Shaping a minibinder against a Crateriforma conspicua protein

The target was the dephospho-CoA kinase/protein folding accessory domain-containing protein of Crateriforma conspicua, possibly a single domain of it: MDEDADLPIRLSHHDPRWRQEFQQIRSGVLQCGQGMITQVEHIGGTALPGRISQPIIDVLAGVHDANQMDEAALSIEGLYFRPLPPPHWDLSAVRLIKPRGGPVTHQLFLMPIGTPAWHAALAIRDHLRSDTEASLRFEDAKVGIWKRTGGDPEDYPRAKDGVFTHLMEQLNLP

The starting design was a 75-residue minibinder: MKKVDFSKVEFVDEGDGIIALKVSKEELTEQILELLKKMLGEDYEVYVEEDEEGISSLYLSKETIKKLKEFNEKQ

Predicted complex (target, then binder):
Amino acid sequence: MDEDADLPIRLSHHDPRWRQEFQQIRSGVLQCGQGMITQVEHIGGTALPGRISQPIIDVLAGVHDANQMDEAALSIEGLYFRPLPPPHWDLSAVRLIKPRGGPVTHQLFLMPIGTPAWHAALAIRDHLRSDTEASLRFEDAKVGIWKRTGGDPEDYPRAKDGVFTHLMEQLNLP
Amino acid sequence: MKKVDFSKVEFVDEGDGIIALKVSKEELTEQILELLKKMLGEDYEVYVEEDEEGISSLYLSKETIKKLKEFNEKQ
Repeated sequence: MDEDADLPIRLSHHDPRWRQEFQQIRSGVLQCGQGMITQVEHIGGTALPGRISQPIIDVLAGVHDANQMDEAALSIEGLYFRPLPPPHWDLSAVRLIKPRGGPVTHQLFLMPIGTPAWHAALAIRDHLRSDTEASLRFEDAKVGIWKRTGGDPEDYPRAKDGVFTHLMEQLNLP
Repeated sequence: MKKVDFSKVEFVDEGDGIIALKVSKEELTEQILELLKKMLGEDYEVYVEEDEEGISSLYLSKETIKKLKEFNEKQ
């Protein structure tokens, strides 16, 4: 059970400190990975300058050798992350959140570098950073879903998945 | 397309960069939706809710509203 199950989803104006928070966690993840984790990327809404977002630092961490996934995941738990079930969009990825208790501030997805999911996550991030109209559509869609669901912690994420699916189709992502 | 008369739209600051557009006339709501689709594309989706008094609410970012007003003046 997620301790935040009763709390409404919050949307926040872009906070320039989100970039600094990402850089701090990136440094820790690279260090704790001891060479197993070789690439750490900022993804999700907080990676989009100037956009309204949930105030959660979404992190994509890549292992070069897929056989090291379990060991790398354990090393990340040493940074006070806790594991959750994998994301529905990639059952082979490892999903972790921080802190271990209380409202989530960071979410990390660990996967082998170069998989379709790895490329799709970065392609979506890069597209939304470079195409102002697409990023406005994405932002306004999320605001609309947030109002429609009342910020419900079950309904909002589920409805938001439809926005990502549509975007993947537009970009011809597998 | 006819320019939208935004003087008949109430703008309510919802905080965190979100503005509610309150519109009492259905024709004006449809004009605003059409303008948004012209500006951002036919696949643009916006949530509209209507209260018992017939007032429609649209929830948009401040940046979208700024661009919408600029686009309106240029058409």

The site lay mainly along a helical stretch of the target from T132 to R148, where the charged E133, R137, E139, D140 and K147 were interspersed with the hydrophobic L136, V143 and W146. Target loops contributed L11, S12, H13, R51 and I52. All structures and outcomes described here were computed predictions, not laboratory measurements. Each trial made one substitution in the best binder so far, called the reference.

Trial 1 made M39->R in the binder's first helix and gave a large predicted loss. Methionine had only grazed target E133, yet with arginine the binder could not be placed reliably on the target. So faint a contact did not explain the result; methionine may have supported the binder's own fold.

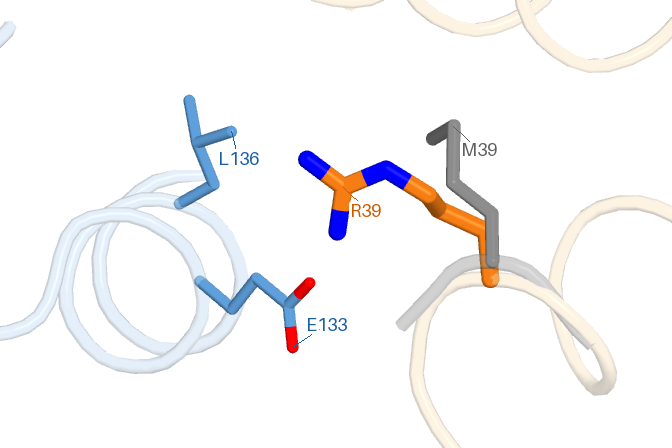
M39->R is overlaid on the reference complex near target E133 and L136, with the old side chain gray, the new one orange and target residues blue. In every panel, a dashed line is a polar contact in that particular model; only those that persist from model to model count as bonds in the text.

In trial 2, L40->I, at the next position of that helix, was expected to reduce affinity sharply. Leucine had rested against target E133 and L136 while its backbone hydrogen-bonded to R137. The variant yielded no dependable complex. Isoleucine is similarly hydrophobic but branches closer to the backbone, which suggested that shape mattered here.

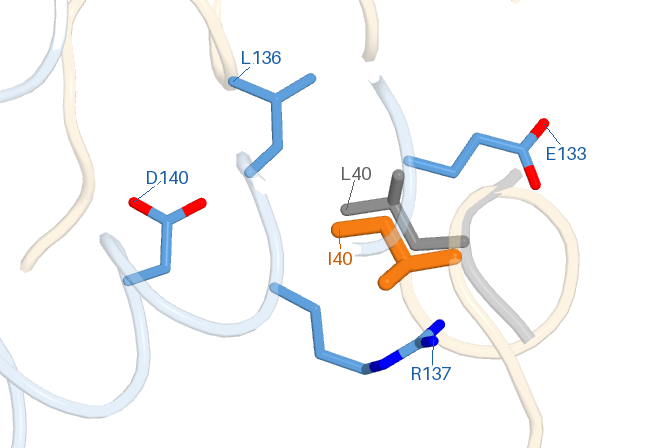
L40->I is shown with target E133, L136, R137 and D140.

Trial 3 put Y47->D in a binder loop, and the variant was predicted to bind far worse. Tyrosine had lain across target G144, K147 and R148. Aspartate might seem a natural partner for the basic residues, but no convincing binding arrangement emerged. A broad ring covering the glycine and the long lysine and arginine side chains was probably worth more than an opposite charge.

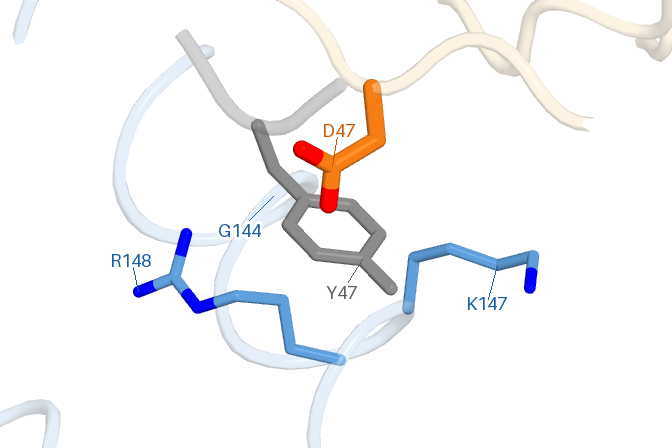
Y47->D is shown with target G144, K147 and R148.

L60->Q, on the binder's fourth strand, brought a large predicted loss in trial 4. Leucine had made only marginal contact with target D140, and the variant's position on the target was uncertain. The contacts offered little explanation, although a polar amide may have disturbed nonpolar packing around the strand.

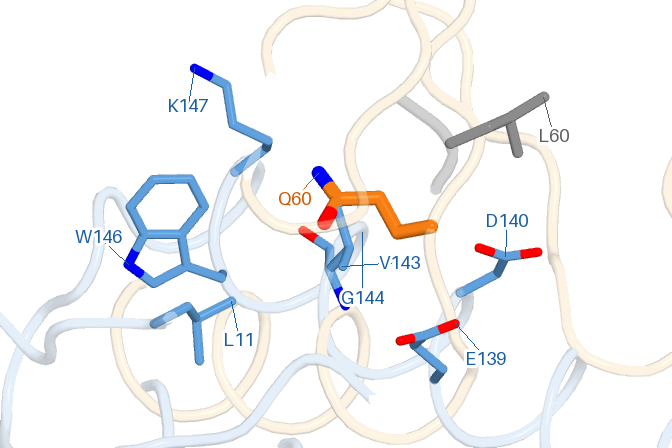
L60->Q is overlaid on the reference complex near target residues including D140, V143 and K147.

Trial 5, I18->A on the binder's second strand, was expected to hurt badly. Isoleucine had nestled against target V143 and W146, and without it no reliable complex was modelled. Alanine's methyl group was probably too short to cover this hydrophobic patch.

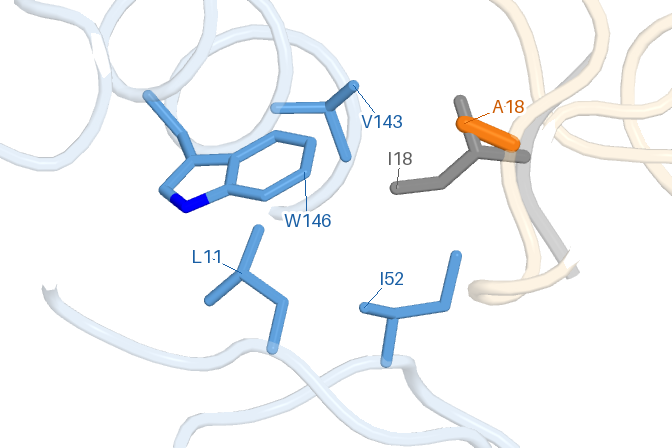
I18->A is overlaid on the reference complex beside target L11, I52, V143 and W146.

Trial 6 returned to the fourth strand with L60->K, which was predicted to bind much worse. Where the reference leucine had brushed target D140, lysine left no trustworthy interface to inspect. Together with glutamine, it suggested that this position tolerated polar groups poorly, whether charged or neutral.

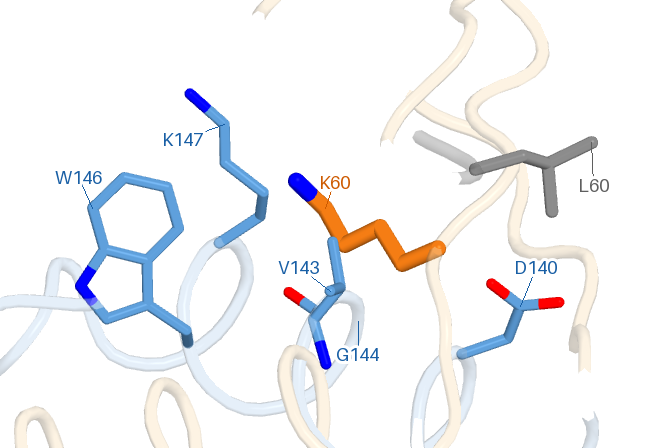
L60->K is overlaid on the reference complex near target D140, V143, G144, W146 and K147.

In trial 7, the loop substitution Y47->H produced a large predicted loss. Tyrosine's packing against target G144, K147 and R148 gave way to an ill-defined complex. Histidine is aromatic too, but smaller and more polar, so a ring alone was apparently not enough.

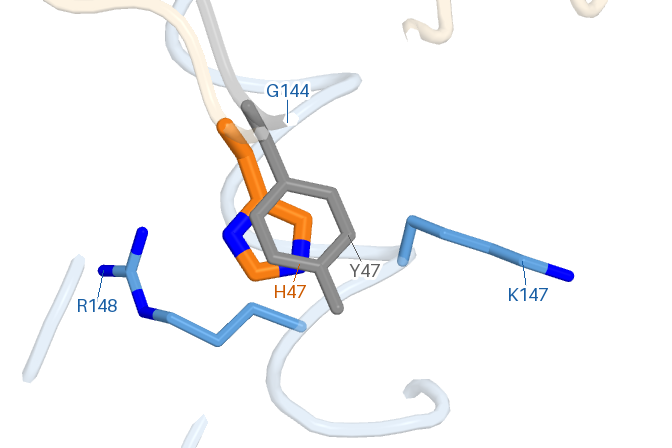
Y47->H is shown beside target G144, K147 and R148.

Trial 8 placed L40->Q in the first helix and was expected to reduce affinity. Glutamine kept the backbone hydrogen bond to target R137 and leaned against that residue, but gave up leucine's packing with E133 and L136. The setback was milder than with isoleucine, perhaps because glutamine, like leucine, is unbranched near the backbone, even though its polar tip suits target L136 less well.

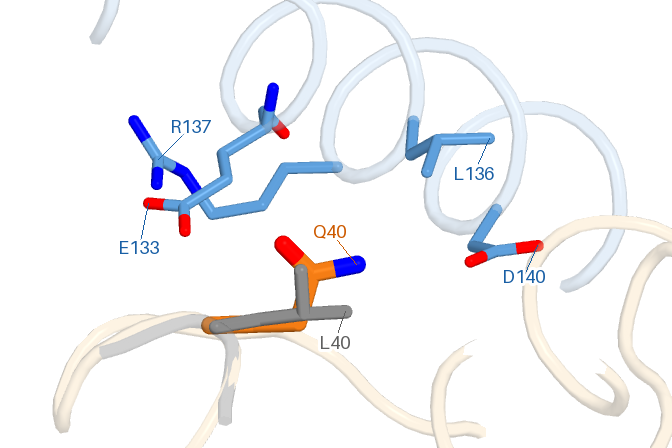
L40->Q is shown among target E133, L136, R137 and D140.

With S61->T on the fourth strand, the design in trial 9 was predicted to bind worse. Serine's side chain had hydrogen-bonded to target E139 and D140. Threonine instead pressed against target I52 and E139, keeping the backbone hydrogen bond to D140. One reading was that a larger, branched side chain fitted poorly where the binder's backbone came so close to the target.

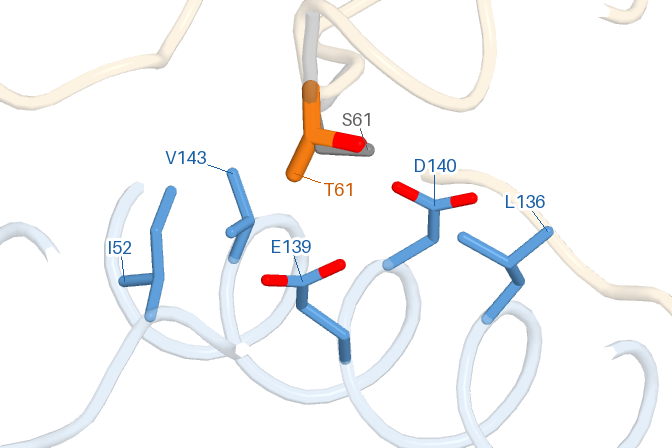
S61->T is shown with target I52, L136, E139, D140 and V143.

Trial 10 made D16->E in a binder loop and gave a predicted gain. Glutamate preserved aspartate's packing against target L11 and S12 and added a hydrogen bond to the backbone of H13. The charge was unchanged, so the benefit probably came from the reach of an extra methylene group. This variant became the reference.

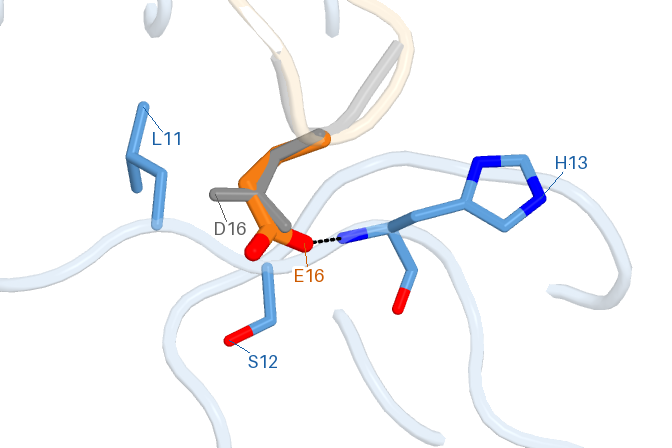
D16->E is shown with target L11, S12 and H13.

In trial 11, L60->M on the fourth strand was expected to enhance affinity greatly. Methionine, like leucine, only skimmed target D140, so its direct contact did not account for the result. Elsewhere, a salt bridge appeared between binder E14 and target K147. Methionine is nonpolar, unlike glutamine and lysine, and more flexible than leucine, which may have let the binder's strands settle more favorably against the target. M60 joined E16 in the reference.

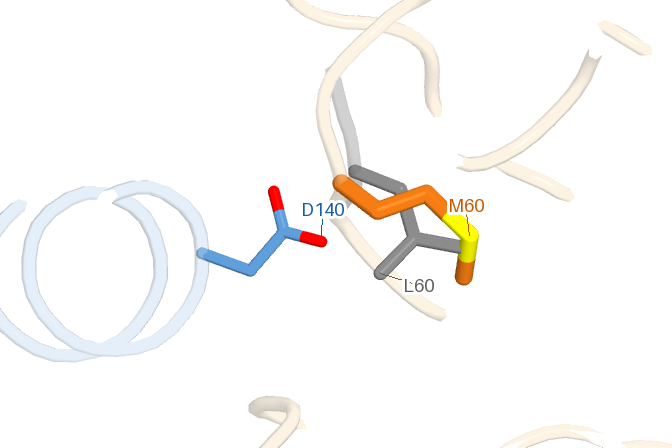
L60->M is shown next to target D140.

Trial 12 changed the neighboring residue, S61->A, and was expected to help. Alanine gave up serine's side-chain hydrogen bonds to target E139 and D140, but sat against E139 and retained the backbone hydrogen bond to D140. Binder E16 also gained a backbone-to-backbone hydrogen bond with target H13. Set beside the threonine result, this suggested that small size mattered more than a hydroxyl group. A61 was carried forward with E16 and M60.

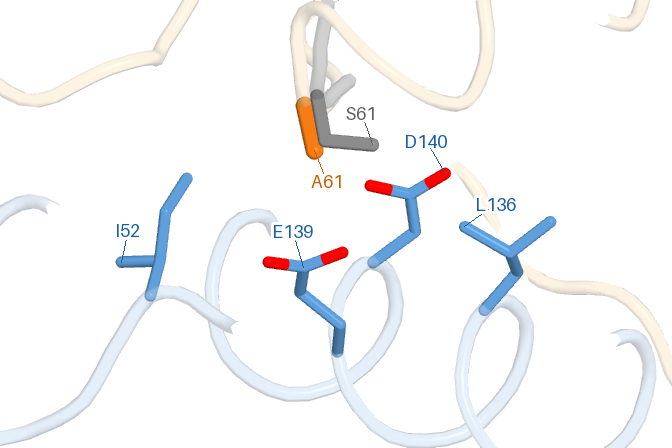
S61->A is shown with target I52, L136, E139 and D140.

I18->F, on the second strand, led to a large predicted loss in trial 13. Isoleucine had fitted against target V143 and W146, whereas the phenylalanine variant had no well-defined placement. Since alanine had also fared badly, the patch seemed to call for a hydrophobic side chain of intermediate size.

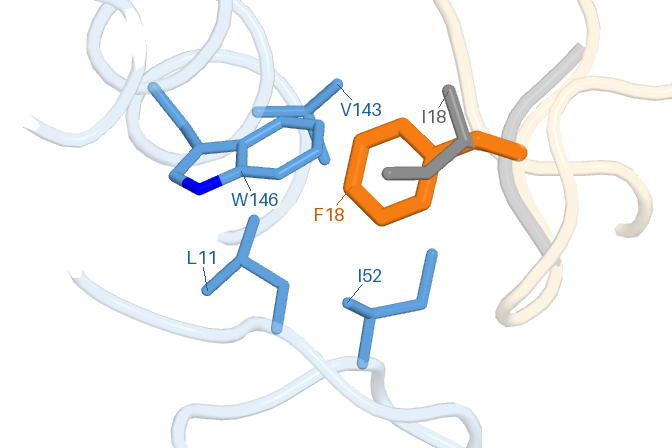
I18->F is overlaid on the reference complex near target L11, I52, V143 and W146.

Trial 14 introduced Y59->K on the fourth strand, a substitution expected to hurt severely. Tyrosine had lain along target K147, and no credible complex was found after its replacement. Lysine removed the flat packing surface and would have brought like charges together, either of which could have contributed.

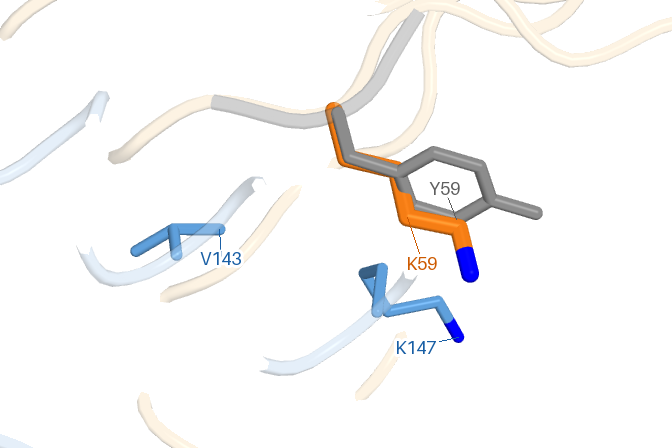
Y59->K is overlaid on the reference complex beside target V143 and K147.

In trial 15, the loop variant G17->Q was predicted to bind far worse. Glycine had lightly touched target H13 and I52; glutamine instead met target G150 and hydrogen-bonded to D152. Meanwhile, binder E16 lost its packing with target L11 and S12 and its backbone-to-backbone hydrogen bond with H13. Glycine's small size or backbone freedom had probably allowed the loop to sit there, and the new contacts did not make up for the old.

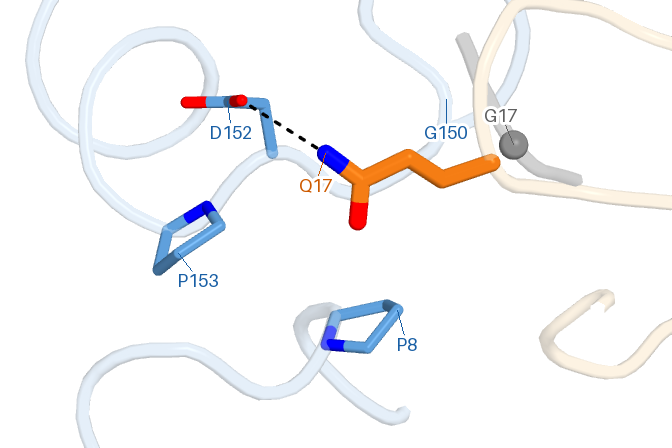
G17->Q is shown with the reference binder overlaid on the variant complex, near target P8, G150, D152 and P153.

Trial 16 made L40->A in the first helix, with a large predicted loss. Leucine had covered target E133 and L136, and the shortened variant could not be positioned with any certainty. Alanine could in principle still make the backbone hydrogen bond to target R137, so the missing side-chain bulk was the likelier cause.

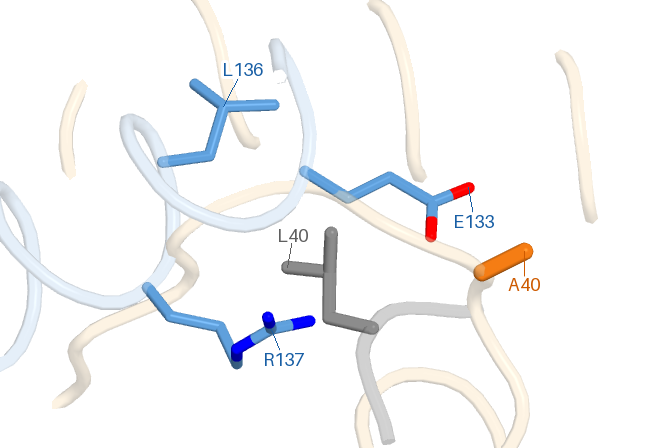
L40->A is overlaid on the reference complex near target E133, L136 and R137.

The best design combined D16->E, L60->M and S61->A, had a confidently modelled interface, and was predicted to bind far better than the start: MKKVDFSKVEFVDEGEGIIALKVSKEELTEQILELLKKMLGEDYEVYVEEDEEGISSLYMAKETIKKLKEFNEKQ

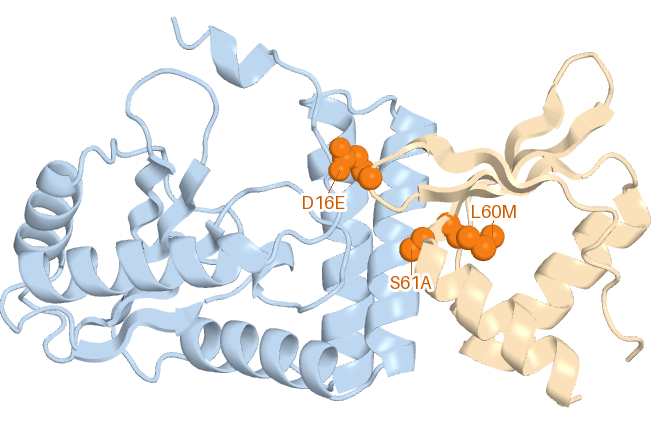
The final complex is shown with the target pale blue, the binder pale orange, and the side chains from D16->E, L60->M and S61->A as orange spheres.

Overall, the predictions favored closely fitted packing along the target helix. That meant leucine at binder position 40 against target E133 and L136, a medium-sized hydrophobic residue at 18 against target V143 and W146, and tyrosines at 47 and 59 around target K147. Target D140 was a polar hub, hydrogen-bonded by binder Y44, T64 and the backbone of A61. In the final model, binder E14 also paired with target K147, and binder D43 hydrogen-bonded to target H166 and Q170, although E14, D43, Y44 and T64 were never varied.

Around these contacts, the predictions favored a glutamate at binder position 16 to reach the backbone of target H13, glycine at 17, a flexible nonpolar methionine at 60 and a small alanine at 61. They argued against shrinking or enlarging binder I18, reshaping L40, trading Y47 or Y59 for smaller or charged residues, adding bulk at 17 or 61, and placing arginine at 39 or polar side chains at 60, even though those last positions scarcely met the target.